# Side-chain changes in a nanobody against a Streptococcus bacteriocin immunity protein

The site on this bacteriocin immunity protein from Streptococcus is a largely helical surface where hydrophobic side chains lie among amides and arginines. A binder must cover the nonpolar parts while supplying partners for the polar groups that it shields from water. No design described here has been made or assayed, and all structures and binding effects are computed.

Target sequence: MNKECHSLYRQIQLSYGNAGIRENEELSQMLLTASNQLIRSENVSLVAARLNRQLDLYLASHALKLPQAMLVLKQKLQVEAQNYRVAKVPSVMLTLFGFGKK

Starting nanobody: QVQLVESGGGLVQAGGSLRLSCAASRRTFSIQTMAWFRQAPGKEREFVAKIDLGDGSTTYGDSVKGRFTISRDKGKNTVYLQMDSLKPEDTAVYYCAASFFLYIDPRDESSYYWGQGTQVTVSS

Predicted starting complex, target first:
Amino acid sequence: MNKECHSLYRQIQLSYGNAGIRENEELSQMLLTASNQLIRSENVSLVAARLNRQLDLYLASHALKLPQAMLVLKQKLQVEAQNYRVAKVPSVMLTLFGFGKK
Amino acid sequence: QVQLVESGGGLVQAGGSLRLSCAASRRTFSIQTMAWFRQAPGKEREFVAKIDLGDGSTTYGDSVKGRFTISRDKGKNTVYLQMDSLKPEDTAVYYCAASFFLYIDPRDESSYYWGQGTQVTVSS
Repeated sequence: MNKECHSLYRQIQLSYGNAGIRENEELSQMLLTASNQLIRSENVSLVAARLNRQLDLYLASHALKLPQAMLVLKQKLQVEAQNYRVAKVPSVMLTLFGFGKK
Repeated sequence: QVQLVESGGGLVQAGGSLRLSCAASRRTFSIQTMAWFRQAPGKEREFVAKIDLGDGSTTYGDSVKGRFTISRDKGKNTVYLQMDSLKPEDTAVYYCAASFFLYIDPRDESSYYWGQGTQVTVSS
């Protein structure tokens, strides 16, 4: 894995190491799914944006409560997801797919 | 949750061999990594061996490299630790560990589920 992928993958592992997260079926499944996507794609910003959206939906359905063990991960996802959105300006969007029309 | 059942520990003479086994229970998620750790009295827990169940790659601690071999039953959540050329300093409680993550840094214990441990005693 490249450095950026390793960093996010590591934070996912650390959050998952909390017993409360491991016993939360919804959150634990999100984390395990994201970790597999990260290894397969090595696309850090896409995986971060996807997981960040899933956590936003989780917050909306759980009275805006996120376990404290997830807070560092959530902050990291917001930064990495912002990098994805910056790279997807409309004109870049036409070139970005599967790494754009290059 | 994962439950781990260890077996094969016991007393053995120096220079001898012993084989540990660990069976992991199946849950909703597939186990991706299994490992052995050990802890001697008064010492910190030490990494022994790891196997990534995806590609079968193995990693060993420096103190056991060349003497111990980790292996698995393909298609099962069972791993083995073959311990050869045993020394008194190998005396410890041996713990099986399992994780749902691939490529675990041996020093990162936070994602592992742990067995109860099995005693290995090597007499001189």

Residues are numbered sequentially along each chain, not by an antibody scheme. The starting design, which serves as the first lead, meets the target mainly through its CDR3 loop (including positions 100 to 113), with F29 contributing from CDR1. Each trial changes the current lead and is compared with it.

Trial 1. Together, F29G, D108N and Y113V are predicted to weaken binding greatly. In the lead, F29 rests against target Q29 and L32, D108 forms a salt bridge with target R10, and Y113 hydrogen-bonds to target Y16 and lies against target R22. The variant lacks both rings and the charge and has no reliable binding position, but the losses cannot be weighed separately.

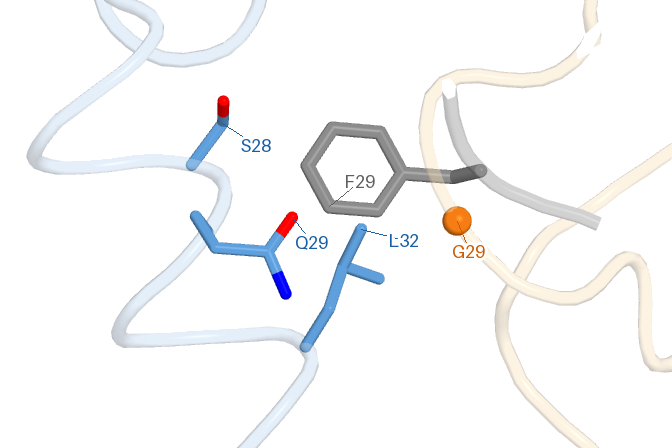
F29G near target S28, Q29 and L32, with the old side chain gray, the new one orange and target residues blue. These views use one predicted model apiece and draw its polar contacts as dashes; the text follows the consensus of the predictions, so the two can differ.

Trial 2. F101V alone is predicted to weaken binding sharply. The F101 ring sits among target Y9, I12, Q13, Y16, L32 and S35. Valine is hydrophobic but probably too short to fill this pocket, and the binding position becomes uncertain.

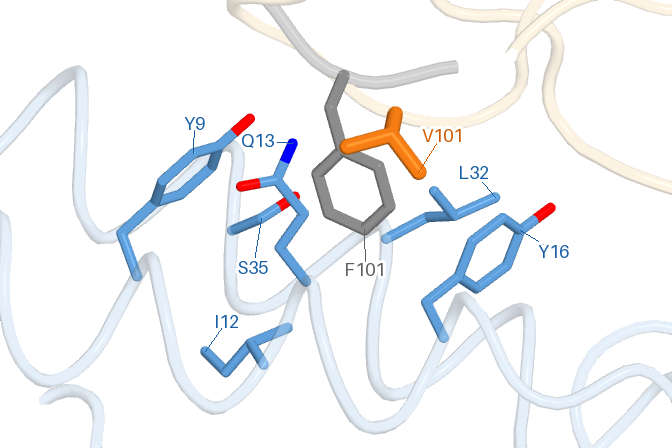
F101V among target Y9, I12, Q13, Y16, L32 and S35.

Trial 3. F101Y, Y103S and S110L bring a large predicted loss of binding, with no dependable model of the complex. In the lead, Y103 only grazes target Q13, and S110 makes a backbone hydrogen bond with target R22. A hydroxyl at 101 may crowd the pocket, though the other changes could also be responsible.

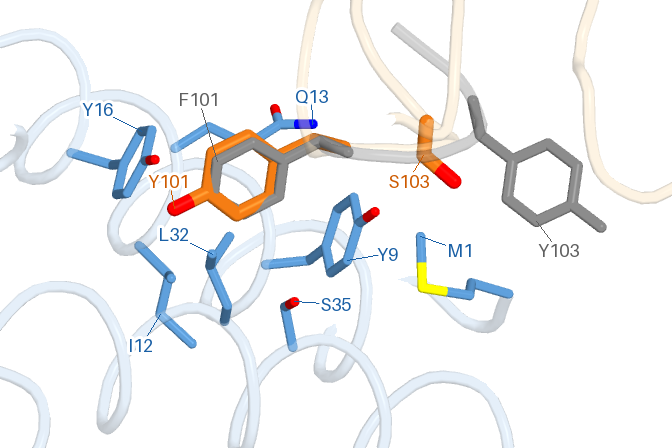
F101Y and Y103S, overlaid on the earlier pose, near target Y9, Q13 and Y16.

Trial 4. The pair F101N and D108S is predicted to weaken binding severely. A small polar amide replaces the pocket ring, and serine cannot form the salt bridge with target R10. Either could explain why the variant has no clear placement.

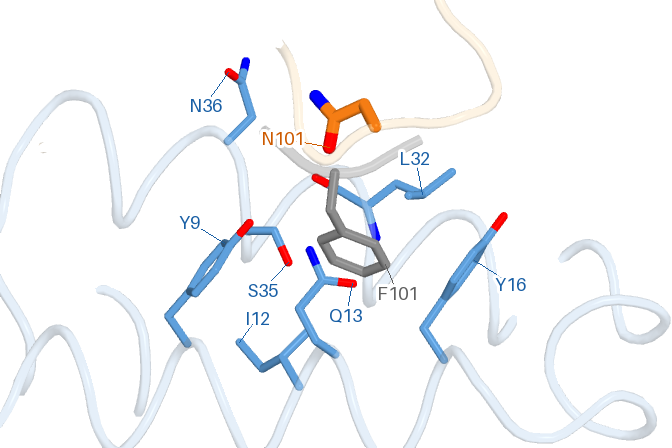
F101N among target Y9, I12, Y16 and L32.

Trial 5. With G54F, F100R and L102F, predicted binding is much weaker and the orientation is unresolved. In the lead, G54 of CDR2 makes no lasting contact, F100 leans on target L32, and L102 has a backbone hydrogen bond with target Y9. Charged arginine seems a poor neighbor for leucine, but the added rings may also interfere.

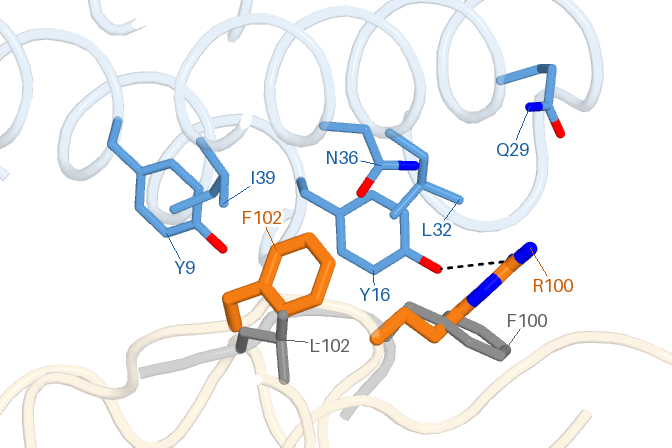
L102F and F100R near target Y9, L32 and I39.

Trial 6. S111D with Y113I is predicted to weaken binding. S111 only brushes target Q13 and R22, and isoleucine lacks the ring and hydroxyl that Y113 presents to target R22 and Y16. The variant's position is too uncertain to show whether the aspartate finds a partner.

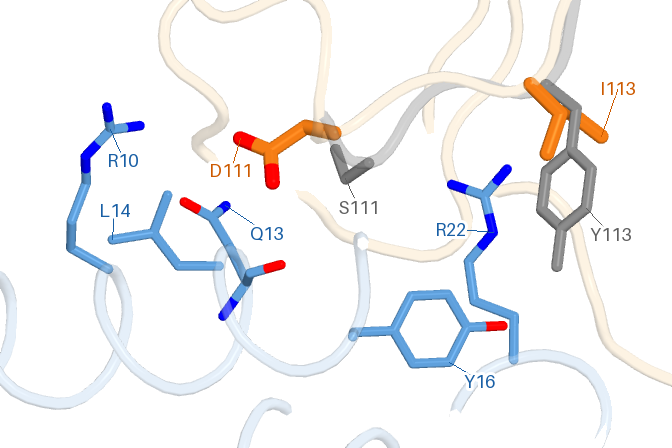
Y113I and S111D, overlaid on the earlier pose, near target Q13, Y16 and R22.

Trial 7. Combining F29Y, F101H and Y113N is predicted to weaken binding greatly. The changes alter the contact with target Q29 and L32, put a smaller, polar ring in the pocket, and remove the tyrosine beside target Y16. No trustworthy complex emerges to separate these effects.

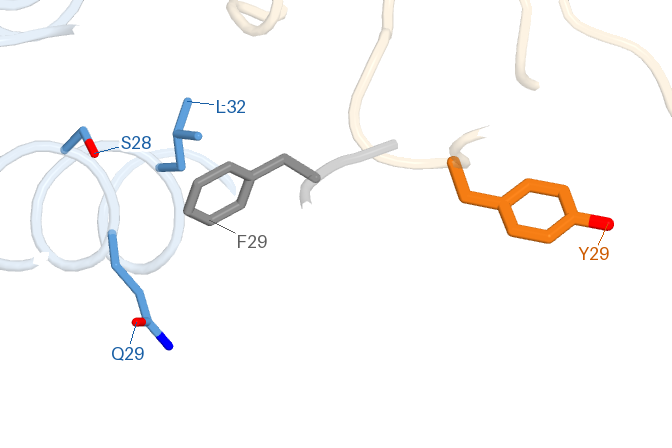
F29Y, overlaid on the earlier pose, beside target S28, Q29 and L32.

Trial 8. F101Y and Y103L are predicted to weaken binding markedly, again leaving the placement uncertain. Because Y103 hardly reaches target Q13, suspicion falls on the added hydroxyl at 101, which may fit the pocket poorly. However, Y103 is also replaced in both F101Y variants, so its role cannot be excluded.

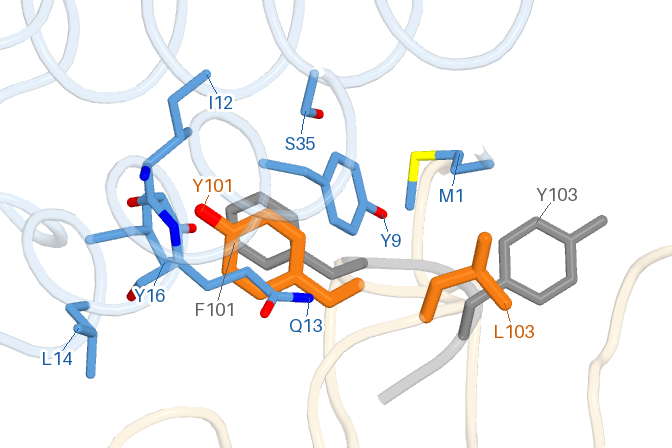
F101Y and Y103L, overlaid on the earlier pose, near target Y9, Q13 and Y16.

Trial 9. On its own, F101L causes a steep fall in predicted binding, with no settled orientation. Leucine is larger than valine yet does not rescue the interface. The pocket lined by target Y9 and Y16 seems to need a broad, flat ring as well as hydrophobicity.

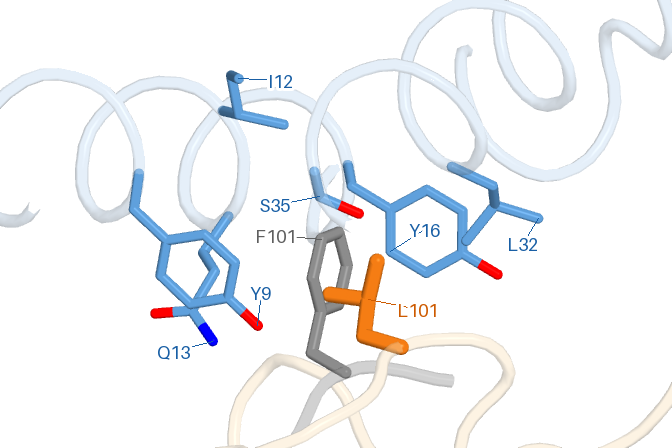
F101L among target Y9, I12, Q13, Y16, L32 and S35.

Trial 10. L102M with I104V is predicted to strengthen binding. M102 keeps the backbone hydrogen bond with target Y9 and adds contact with target I39, plausibly because its flexible, unbranched chain reaches farther. V104, like I104, only skims target Q13. The contacts point to methionine, although it is not tried alone. Both changes enter the current lead.

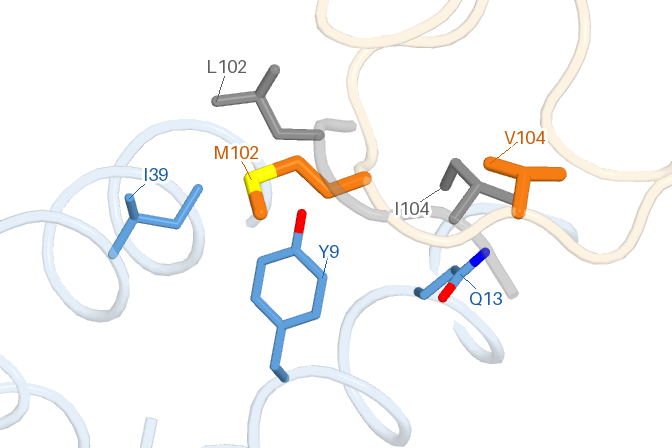
L102M and I104V near target Y9, Q13 and I39.

Trial 11. M102P is predicted to weaken binding drastically, and no reliable complex forms in the model. Proline lacks a backbone NH and restricts the loop's shape, which may disrupt the hydrogen bond with target Y9. It also lacks methionine's reach toward target I39.

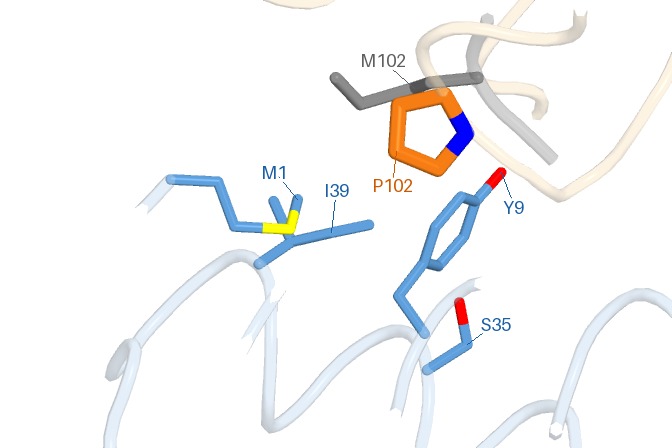
M102P near target Y9, S35 and I39.

Trial 12. F101V, S110T and Y113V together are predicted to weaken binding greatly. In the current lead, S110 lies against target G17, and both S110 and Y113 engage target R22. The new contacts are indeterminate, but the pocket valine, already damaging alone, could account for the result.

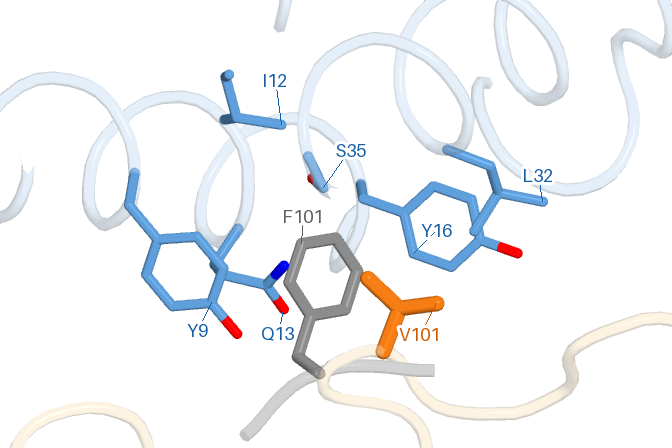
F101V within the site formed by target Y9, I12, Y16 and L32.

Trial 13. Predicted binding drops heavily with F29V and F101S. Both rings flanking target L32 at these positions give way to small side chains, and the variant has no clear placement. Serine probably leaves much of the pocket empty.

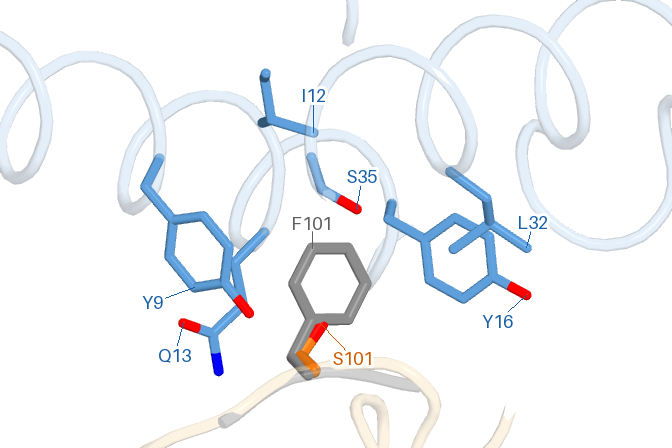
F101S, overlaid on the earlier pose, among target Y9, I12, Y16 and L32.

Trial 14. S111L is predicted to strengthen binding substantially. Where serine made only glancing contact with target Q13 and R22, leucine lies firmly against Q13, probably covering the nonpolar stem of that side chain. Elsewhere, M102 gains a backbone hydrogen bond with target Q13 and Y103 settles against target Y9, while F100 loses contact with target Y16. This single change appears to reseat the loop, and it joins the current lead.

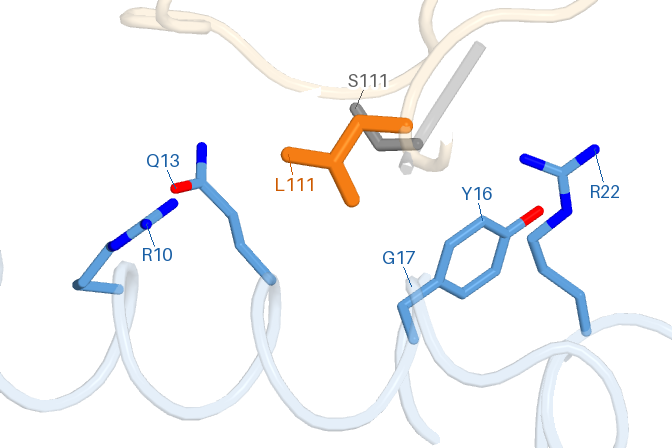
S111L near target Q13, Y16, G17 and R22.

Trial 15. F29L and F101L are predicted to weaken binding severely, with the orientation again in doubt. Leucines replace the rings beside target Q29 and in the pocket. F101L was damaging alone, so little can be inferred about position 29.

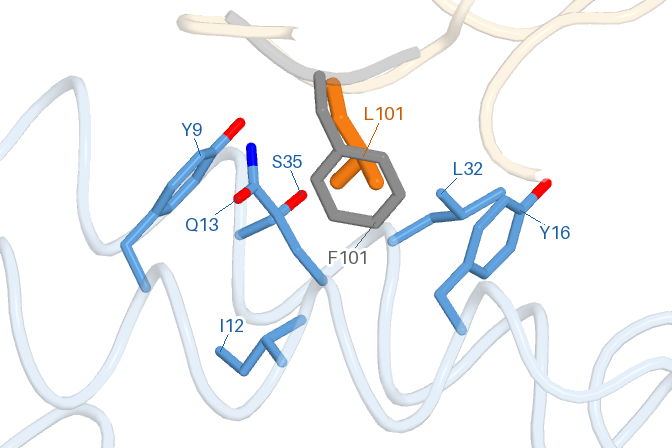
F101L within the site formed by target Y9, I12, Y16 and L32.

Trial 16. The set F29Y, D108E and L111H is predicted to weaken binding greatly. Y29 keeps its contacts and adds hydrogen bonds to target T33 and the backbone of target Q29. E108 retains the salt bridge with target R10. H111 both touches and hydrogen-bonds to target Q13, while M102 loses its backbone bond to that residue. The contacts do not readily explain so large a loss, though the new hydrogen bonds may not repay the cost of removing water from polar groups.

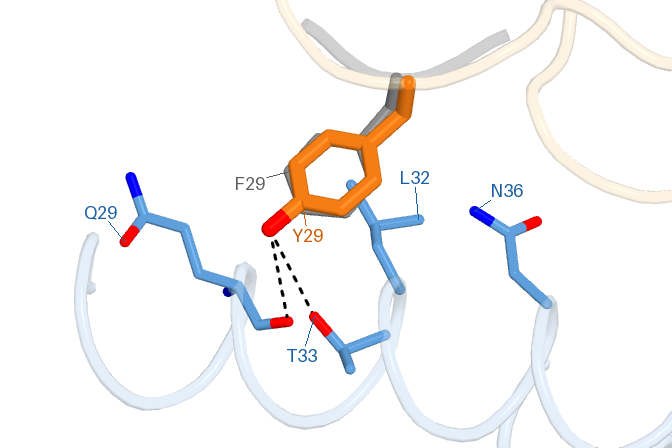
F29Y beside target Q29, L32, T33 and N36.

Trial 17. R107S is predicted to leave binding essentially unchanged. Neither side chain makes lasting contact with the target, so this charge appears dispensable. The current lead keeps R107.

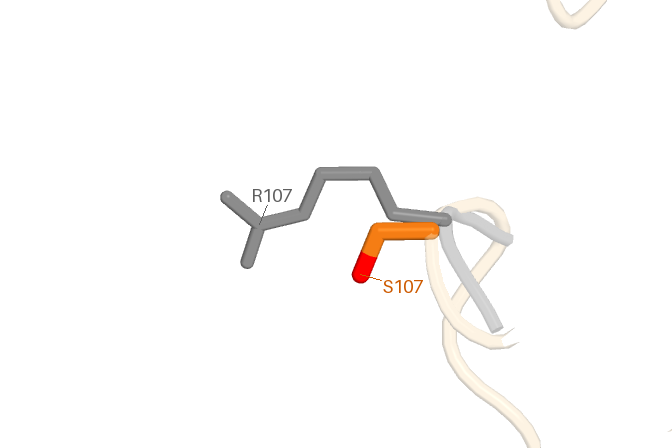
R107S, with no target residue close enough to be drawn.

Trial 18. D52N and G54N in CDR2, with D105E in CDR3, are predicted to strengthen binding. None of these positions holds a steady target contact before or after. Y103, however, gains backbone hydrogen bonds with target Y9 and Q13 and leaves target H6, while M102 loses its bond to Q13. An indirect effect on loop shape is plausible, but no single change can be credited. All three are carried forward.

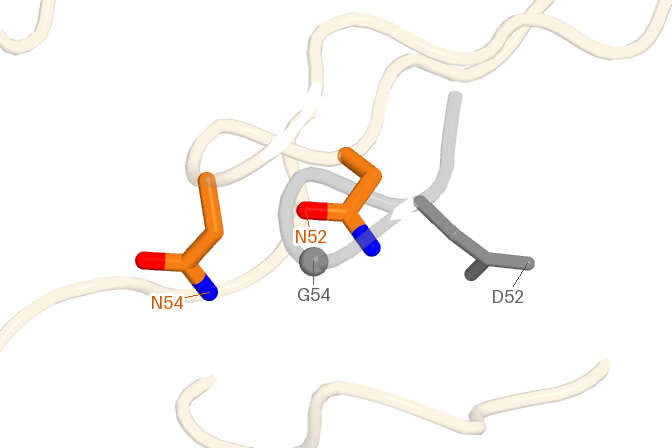
D52N and G54N, with no target residue close enough to be drawn.

Trial 19. T28V, Y103D and Y113F are predicted to weaken binding. Position 28 in CDR1 loses a faint contact with target Q29. D103 gives up the tyrosine's packing against target M1, Y9 and I39 and its backbone hydrogen bonds, merely grazing target H6 and Q13. F113, lacking the hydroxyl, no longer hydrogen-bonds to target Y16 or rests on target R22. New contacts from M102 to target Y9 and Q13, and from S110 to the target G17 backbone, apparently do not compensate.

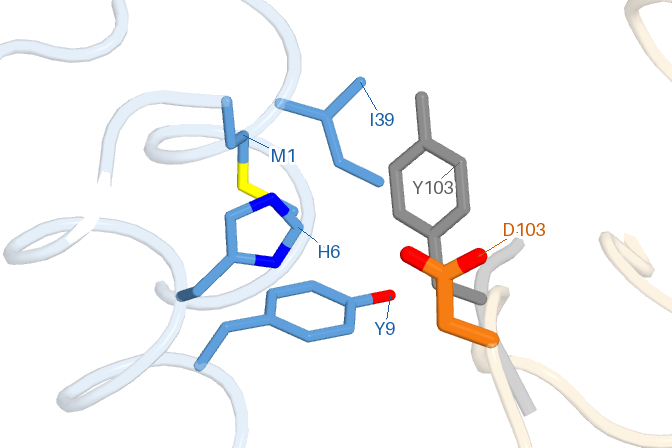
Y103D near target M1, H6, Y9 and I39.

The best design overall comes from trial 18 and carries D52N, G54N, L102M, I104V, D105E and S111L. It has a confidently modelled interface and is predicted to bind much more strongly than the starting nanobody.

Final nanobody: QVQLVESGGGLVQAGGSLRLSCAASRRTFSIQTMAWFRQAPGKEREFVAKINLNDGSTTYGDSVKGRFTISRDKGKNTVYLQMDSLKPEDTAVYYCAASFFMYVEPRDESLYYWGQGTQVTVSS

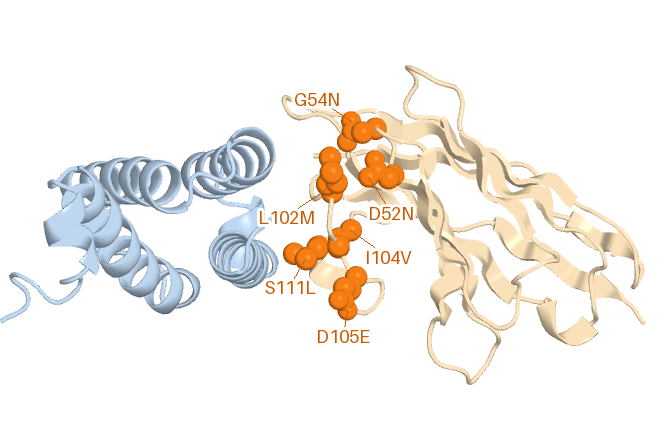
The final complex, with the target pale blue, the binder pale orange and side chains that differ from the start as orange spheres.

The predictions favor phenylalanine at binder position 101, filling the pocket of target Y9, I12, Q13, Y16, L32 and S35. They also favor leucine at 111 against target Q13 and, less certainly, methionine at 102 reaching target I39. The best design retains F29 and F100 over target L32, Y103 against target M1, Y9 and I39, D108 paired with target R10, and Y113 bonded to target Y16, although none is tested in isolation. Backbone hydrogen bonds from positions 102 and 103 to target Y9, and from 110 and 112 to target R22, help hold the loop in the model. The predictions argue against aliphatic replacements at 101, probably against polar ones too, and against proline at 102 or assuming that extra hydrogen bonds make a better interface.